Q: What surface of the target does this binder cover?

A: The target is a bacterial 3-keto-disaccharide hydrolase domain-containing protein. The binder, a three-helix miniprotein of 63 residues, covers a patch made mostly of loops, with a tryptophan, several basic side chains and a scattering of polar ones. The structures are computed, and every change in binding is a prediction rather than a measurement.

Q: Here is the target sequence: MPGNRFGGSGRGLFLAGQREGQGEQNEGQPEHETSVGSRIRSGKRVDFALRHRIEWQFLLSAITVLLLARRIMKSAFLALAAALIPGTCVLADHHEFKTIYDGKDLSNIKTEGNWKIQEDGSLYLDPRPGERGWTRYGSYLWLKEDYKDFTIDFEYKHPKGGNSGLYFRIYDESDATAHGFEVQILDCFGKKKLGPHDLGGVIQTAGPLVNASKKPGEWNRMLVTLKDNKLTVVLNGKKVQDGLDLVAKKRPNKKLADKGKIAIQDHGQPFWVRNIKVKAH

And here is the starting binder: MSEEDKELVNEFKDQFIRIRKAQKATGDYSEEDDELQDRILMGMQELMPDEDFSEFLKAVRRI

Computed backbone of the complex, before any changes:
Amino acid sequence: MPGNRFGGSGRGLFLAGQREGQGEQNEGQPEHETSVGSRIRSGKRVDFALRHRIEWQFLLSAITVLLLARRIMKSAFLALAAALIPGTCVLADHHEFKTIYDGKDLSNIKTEGNWKIQEDGSLYLDPRPGERGWTRYGSYLWLKEDYKDFTIDFEYKHPKGGNSGLYFRIYDESDATAHGFEVQILDCFGKKKLGPHDLGGVIQTAGPLVNASKKPGEWNRMLVTLKDNKLTVVLNGKKVQDGLDLVAKKRPNKKLADKGKIAIQDHGQPFWVRNIKVKAH
Amino acid sequence: MSEEDKELVNEFKDQFIRIRKAQKATGDYSEEDDELQDRILMGMQELMPDEDFSEFLKAVRRI
Repeated sequence: MPGNRFGGSGRGLFLAGQREGQGEQNEGQPEHETSVGSRIRSGKRVDFALRHRIEWQFLLSAITVLLLARRIMKSAFLALAAALIPGTCVLADHHEFKTIYDGKDLSNIKTEGNWKIQEDGSLYLDPRPGERGWTRYGSYLWLKEDYKDFTIDFEYKHPKGGNSGLYFRIYDESDATAHGFEVQILDCFGKKKLGPHDLGGVIQTAGPLVNASKKPGEWNRMLVTLKDNKLTVVLNGKKVQDGLDLVAKKRPNKKLADKGKIAIQDHGQPFWVRNIKVKAH
Repeated sequence: MSEEDKELVNEFKDQFIRIRKAQKATGDYSEEDDELQDRILMGMQELMPDEDFSEFLKAVRRI
């Protein structure tokens, strides 16, 4: 979930102090305590949040360093710039695709999200304040059927900083993050190195072969093919995953169900989709 | 998880929950706080087993 949504945003954050079960010292605090303390007392009012912003920035810097160190210390990241295989992505053009969304209605979609059909036929996510995809999976665009092997072909657009994802083989819609797989959709325009939580990556499983980003505001086309548990993703005409063996590459405790739902994520940012088609194999 | 990872995860949980409770109490959903929460969740997902992360998401949805 998170990496798929955050390309390592650089905005700083400090956490209020540490909570180390100490014998409590001060009996009371002056009403006008202005100093930034390293400790937050239980029950303190939330209006001190501004005073602790500096501590948030410090903690975020430490978190960023620690996360980067862990990535570096984990085994070799083989970010090979694999040679693209021209002409290998024609599967998306098969005549047996079923239309899921063509601009007219949501008859083949299940969603609780604020998705609105636009005059140009696109389907626009106008996210509600405080309602984020990670808190409500029902706001995703759910295809109604289960799929074993499939190809899904869809177009999407996002503003700068846009974030979504294509979920597949989801076997529990109430907990999609833990019960299926995700191909990341994230604004990665201009990024030089991408990992599993960046555009075209498969969350916690594999980074994309290339950065196939287009500029924010441009329409993208993504084709996702799963056959015999091998995943191929073509983004904007480029293979970003090429026969990725999900059985071999998934985390050991991750279940790969033999069928499940497909969904497009509501991450809580504006997002457009159009021309959604799927073929079961 | 290492003991270091467990401590970091607990700090992430505490900060996420604190922000969420403040948002629910005030109705104020700033873009800055949303971005901070998203980064916290990304760090937690990298460090935690999937089942534990899923349980945390369930818990915070009830807030």

Each mutant is made from, and compared with, the best design so far, the incumbent. Take L to W at position 36, in helix 2, where the leucine has no lasting contact with the target. Might this mutant be expected to bind more poorly?

A: No; predicted binding is similar. The binder's pose shifts, but the tryptophan finds no steady partner either, which probably explains why the extra bulk matters little. The starting design remains the incumbent.

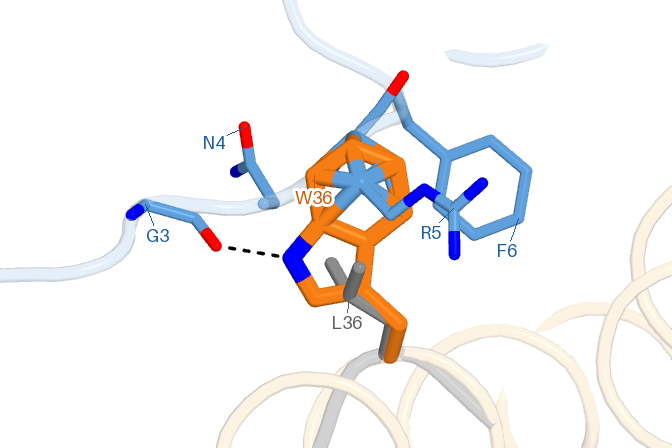
L to W at position 36 near target residues G3 to F6, with the old binder laid onto the new pose, the old side chain gray, the new one orange and the target blue. Dashes in these pictures mark polar contacts in a single prediction; some don't hold up in repeat predictions, and the text doesn't count them.

Q: Binder D34, in helix 2, lies against target R132 and forms a salt bridge with it. What's the verdict on D to F at position 34?

A: Very favourable: predicted binding improves greatly, and this becomes the incumbent. The ring rests against target G130, R132 and W134. As the binder resettles, its E31 pairs with target R132 and hydrogen-bonds to Q269, and its Q37 reaches target W134, though its F53 slips off target T177. An aromatic face probably covers this loop better than a short carboxylate, while another acid takes over the salt bridge.

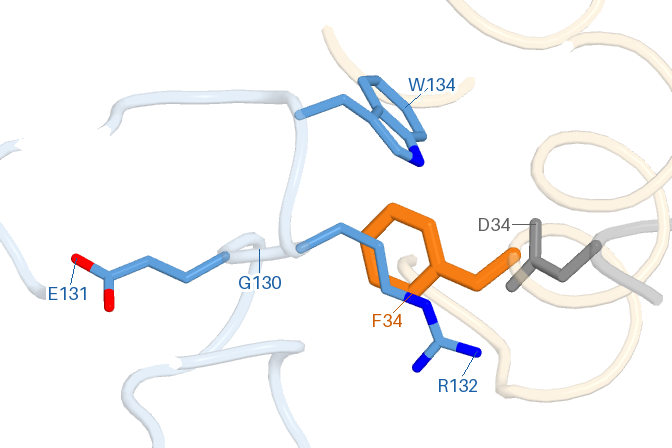
D to F at position 34, with target G130, E131, R132 and W134.

Q: Binder Q45, in helix 2, leans on and hydrogen-bonds to target Q204, with backbone bonds to Q204 and R251. Describe the change in predicted affinity from Q to R at position 45.

A: Predicted affinity falls, so the glutamine stays. The arginine keeps the links to target Q204 and reaches T177, but the backbone bond to R251 disappears. A longer, positive side chain may sit awkwardly near this basic part of the target.

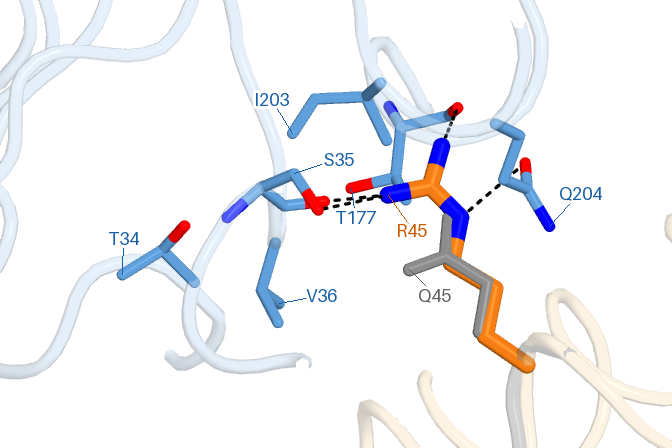
Q to R at position 45, old binder overlaid on the new pose, with target T177, I203 and Q204.

Q: Consider F to W at position 12, E to H at 46 and L to S at 47. Of the old residues, only E46 has a steady contact, a hydrogen bond to target H197. Would poorer binding be expected?

A: Yes, much poorer binding is expected, and the mutant is dropped. Binder H46 has a backbone bond to target R251 but none to H197. Binder W12 meets target L15, and S47 has no partner. Losing the acid beside H197 may hurt, but the three effects can't be separated.

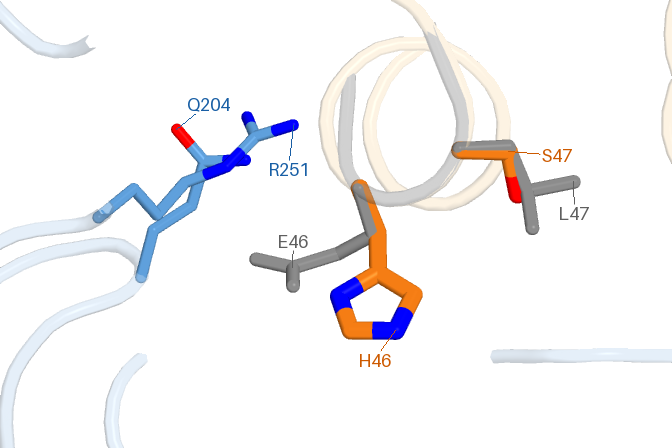
E to H at position 46 and L to S at 47, old binder overlaid, with target Q204 and R251.

Q: Binder L41, in helix 2, sits against target W134. What's the verdict on L to F at position 41?

A: Favourable: modelled binding improves, and F41 joins the incumbent. The ring touches both W134 and T177 on the target, suggesting that it fills space the leucine leaves open. Elsewhere, binder Y29 reaches target P129 and binder E46 adds contacts with target H197 and R251, while binder Q45 loses a hydrogen bond to target Q204.

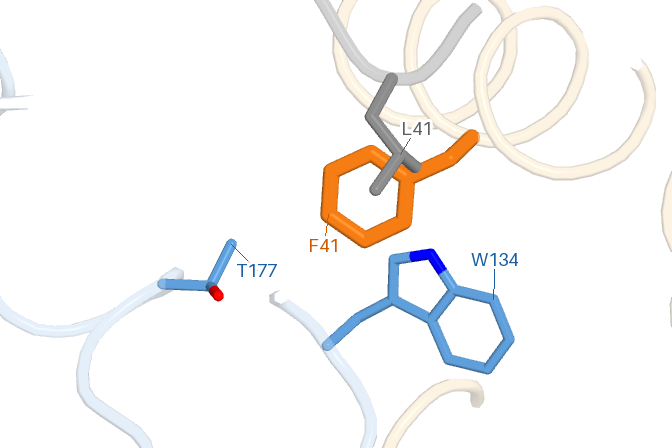
L to F at position 41, with target W134 and T177.

Q: Binder M48, in the loop after helix 2, makes a backbone hydrogen bond to target R251. How does predicted affinity respond to M to D at position 48?

A: Predicted affinity falls sharply, so the methionine stays. The aspartate only grazes target Q204, and the bond to R251 is gone. The binder moves, picking up contacts elsewhere but breaking the salt bridge from its D38 to target R132. Perhaps methionine supports a loop shape that a short, charged residue cannot.

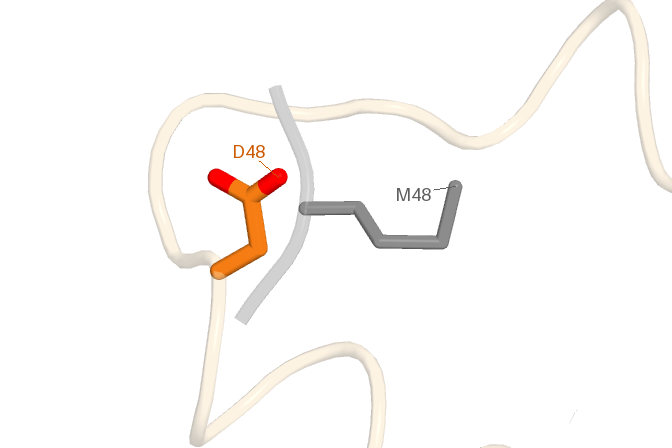
M to D at position 48, old binder overlaid, with no target residue close enough to draw.

Q: Binder E7, in helix 1, has no regular target partner. Might E to D at position 7 be expected to weaken binding?

A: No; computed binding is about the same, and the incumbent stands. The aspartate also makes no steady contact, so shortening the side chain while keeping its charge probably changes little.

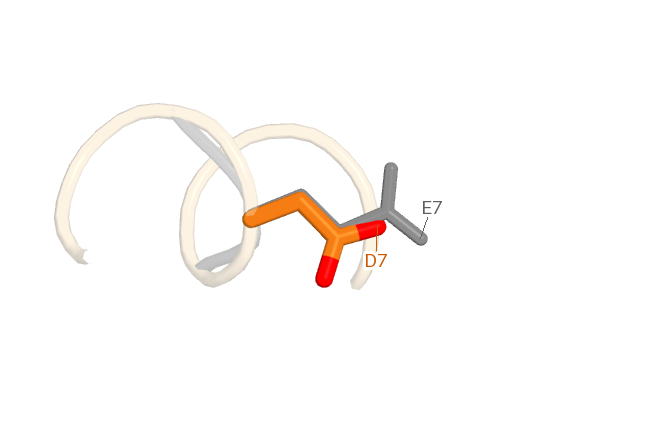
E to D at position 7, old binder overlaid, with no target residue in drawing range.

Q: Binder R39, in helix 2, also lacks a stable contact. What's the verdict on R to E at position 39?

A: Neutral. Predicted binding is essentially unchanged, and R39 is retained. The glutamate touches target L15, outside the main patch, but neither residue forms a salt bridge with the target, which may be why the charge reversal is tolerated.

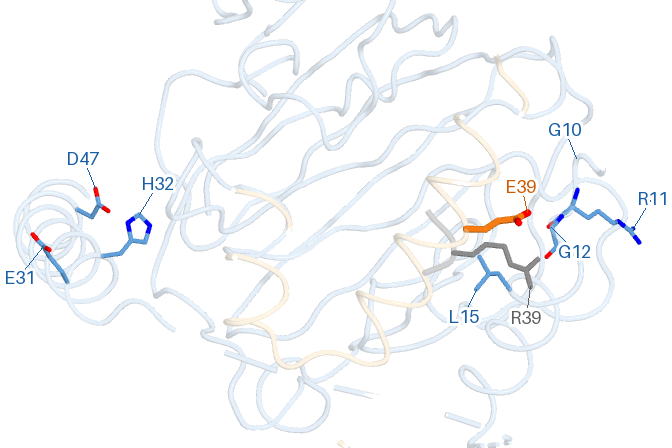
R to E at position 39, with target residues including R11, L15 and H32.

Q: Take E to D at position 32, Q to W at 37 and R to K at 61. Binder E32 has no steady partner, Q37 rests on target W134, and R61, in helix 3, touches target T135, hydrogen-bonds to Y137 and pairs with D175. Describe the change in predicted affinity.

A: Predicted affinity falls steeply, and none of these is kept. The mutant can't be placed reliably on the target, so there are no new contacts to explain the loss or single out a mutation.

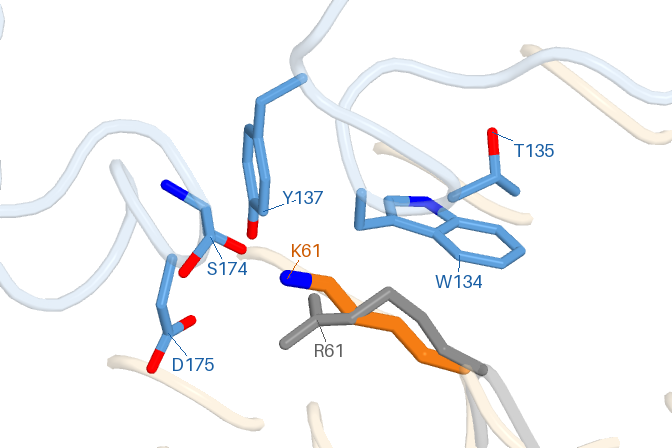
R to K at position 61, the mutant laid onto the earlier pose, with target T135, Y137 and D175.

Q: Now F to Y at position 34, L to R at 36 and M to V at 42. Binder F34 covers target G130, R132 and W134, L36 brushes target F14, and M42 lies against target H197. Might this mutant be expected to bind more poorly?

A: No; similar binding is expected, and the incumbent is unchanged. Binder Y34 stays on target R132 and hydrogen-bonds to the G130 backbone, V42 still meets target H197, and R36 has no steady partner. Contacts with target W134 are both lost and gained. Either aromatic ring seems workable at 34, although the mutations could be offsetting one another.

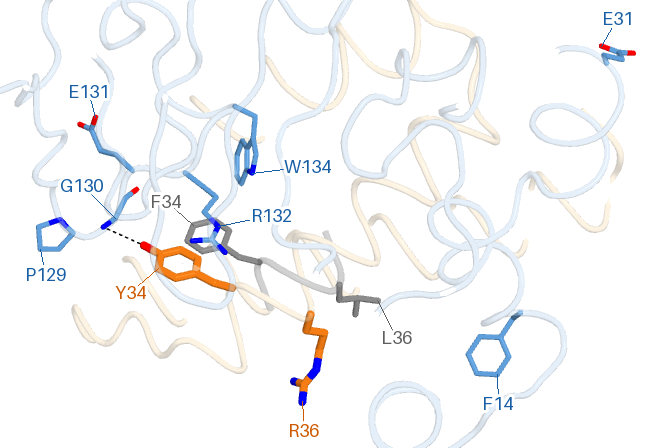
F to Y at position 34 and L to R at 36, with target F14, G130, R132 and W134.

Q: Binder L8, in helix 1, just skims target R45. What's the verdict on L to I at position 8?

A: Neutral, with modelled binding much the same, so L8 stays. The isoleucine has no persistent contact, and the faint one it gives up probably contributes little.

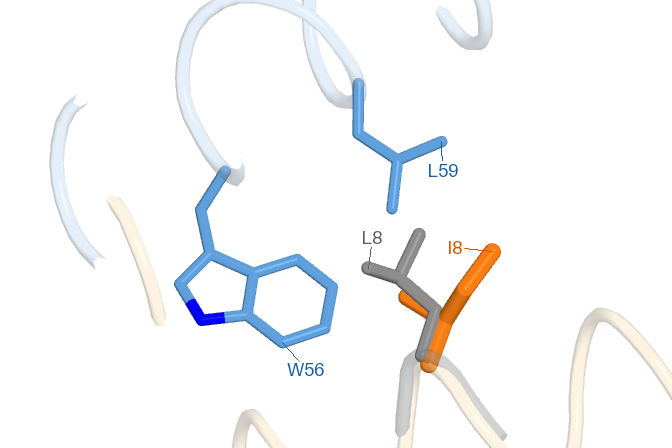
L to I at position 8, old binder overlaid, with target W56 and L59.

Q: Consider L to W at that same position 8, with E to D at 31 and E to W at 35. Binder E31 pairs with target R132 and hydrogen-bonds to Q269, while E35 only grazes that arginine. What happens to predicted affinity?

A: Predicted affinity drops a long way, and the mutant is set aside. Binder W8 meets target V46, but neither D31 nor W35 holds a contact, and binder F34 moves from target G130 to H267 and Q269. Aspartate may be too short for the glutamate's job, though either tryptophan could share the blame.

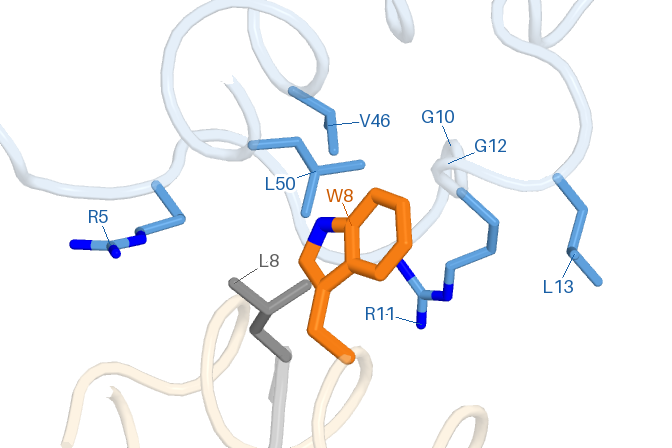
L to W at position 8, with target residues including L13, V46 and L50.

Q: Take Y to H at position 29, F to M at 41 and D to I at 50. Binder Y29, in a loop, lies on target P129 and G130, F41 spans target W134 and T177, and D50, in helix 3, hydrogen-bonds to target Q204 and pairs with R251. Is poorer binding expected?

A: Yes, poorer binding is predicted, so the incumbent holds. Binder H29 keeps only target G130, and M41 only target W134. Binder I50 touches target K254 but cannot form a salt bridge. Reduced packing and the missing charge are both plausible causes, and neither is isolated.

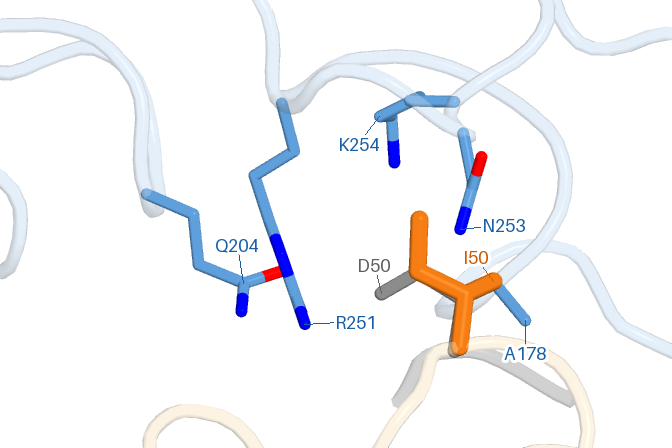
D to I at position 50, with target Q204, R251 and K254.

Q: Binder R20, in helix 1, rests against target W134, Y29 covers target P129 and G130, and F53, in helix 3, lightly touches target T177. What's the verdict on R to N at position 20, Y to R at 29 and F to W at 53?

A: Very unfavourable, with far weaker predicted binding, and nothing carries forward. No dependable bound arrangement emerges, so the contacts can't tell us which mutation is responsible.

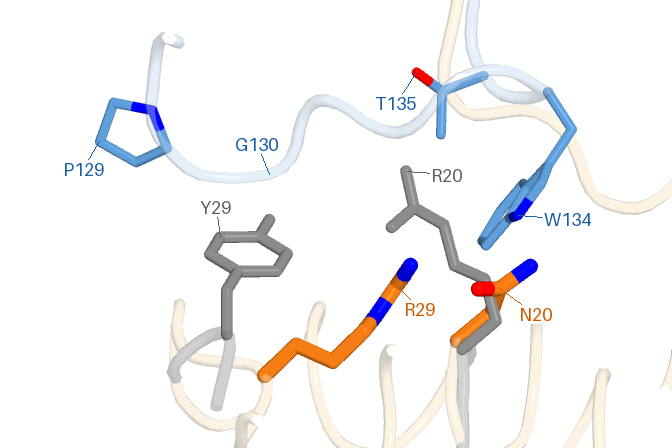
Y to R at position 29 and R to N at 20, the mutant laid onto the earlier pose, with target P129, G130, W134 and T135.

Q: Binder Q37, in helix 2, lies against target W134. Describe the change in predicted affinity from Q to L at position 37.

A: Predicted affinity falls, and Q37 stays. The leucine still touches target W134, but the pose shifts: binder V60 leaves that tryptophan, and binder D38 loses its hydrogen bond to target H267. The branched side chain may seat the helix less well, despite being more hydrophobic.

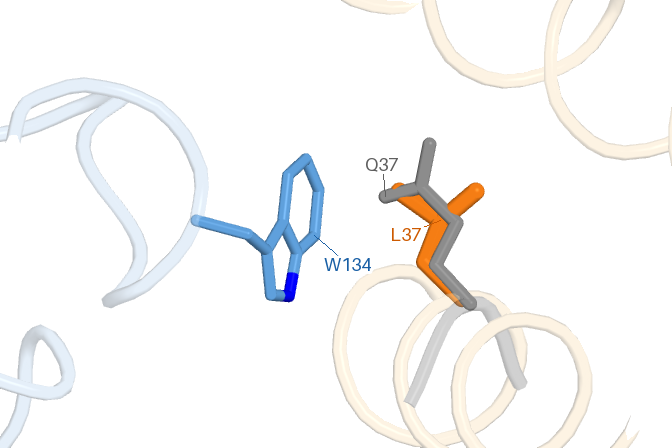
Q to L at position 37, old binder overlaid, with target W134.

Q: Now F to Y at position 12, I to L at 40 and E to D at 46. The first two have no steady target contact. Binder E46 touches and hydrogen-bonds to target H197, with a backbone bond to R251. Might this mutant be expected to bind more poorly?

A: No; it is predicted to bind better and becomes the incumbent. Binder D46 keeps the glutamate's contacts, while Y12 and L40 remain unengaged. Binder D50 gains a salt bridge to target K254, and R61 bonds to the backbone of target W134, although binder F34, Q37 and D38 lose contacts with that tryptophan. The shorter acid may draw this end of the binder closer, but no single mutation can be credited.

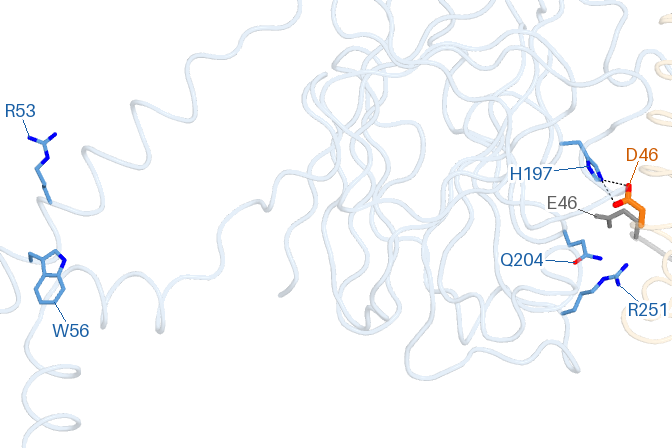
E to D at position 46, with target H197, Q204 and R251.

Q: Binder E11, in helix 1, makes no lasting target contact. What's the verdict on E to L at position 11?

A: Neutral. Computed binding hardly changes, and E11 is kept. The leucine finds no steady partner either, so this position probably matters little to the interface.

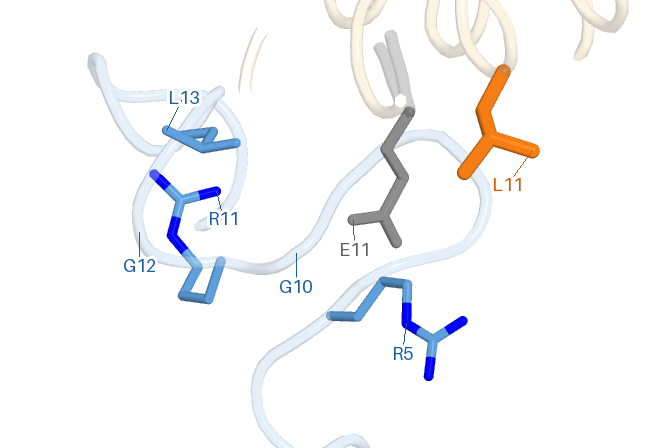
E to L at position 11, with target R5 and G10 to L13.

Q: Which design comes out best overall?

A: The one carrying Y12, F34, L40, F41 and D46. It is predicted to bind far better than the start, with a confidently modelled interface. Its sequence is: MSEEDKELVNEYKDQFIRIRKAQKATGDYSEEDFELQDRLFMGMQDLMPDEDFSEFLKAVRRI

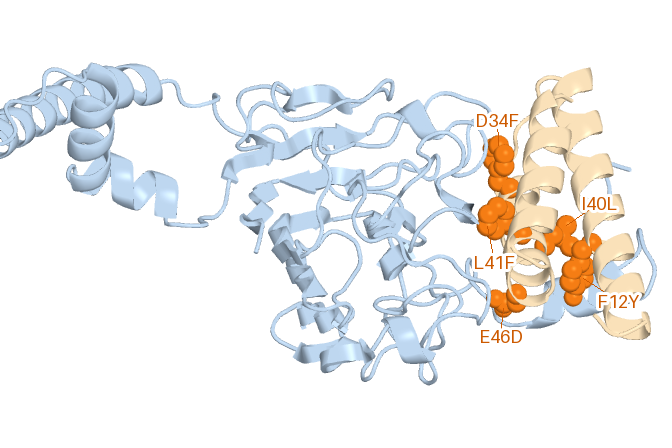
The whole final complex, with the target pale blue, the binder pale orange and side chains that differ from the start as orange spheres.

Q: So what does this target want from a binder?

A: The predictions favour aromatic rings at two places on helix 2: position 34, against target G130 and R132, and position 41, across target W134 and T177. Each is supported by a single mutation. Binder F16, R20 and V60 also surround that tryptophan, while F53 and L57 cover the threonine.

Around this packing, they favour acids: binder E31 and D38 for target R132, D46 for target H197, and D50 for target R251 and K254. That evidence is less direct, coming from contacts and combined mutations. They also favour keeping binder Q45 and M48, which make backbone bonds to target R251, along with Q37.

They argue against arginine at 45, aspartate at 48 and leucine at 37, and suggest caution in replacing several interface residues at once. Single mutations at binder positions 7, 8, 11, 36 and 39, which have little contact with the target, bring no predicted gain.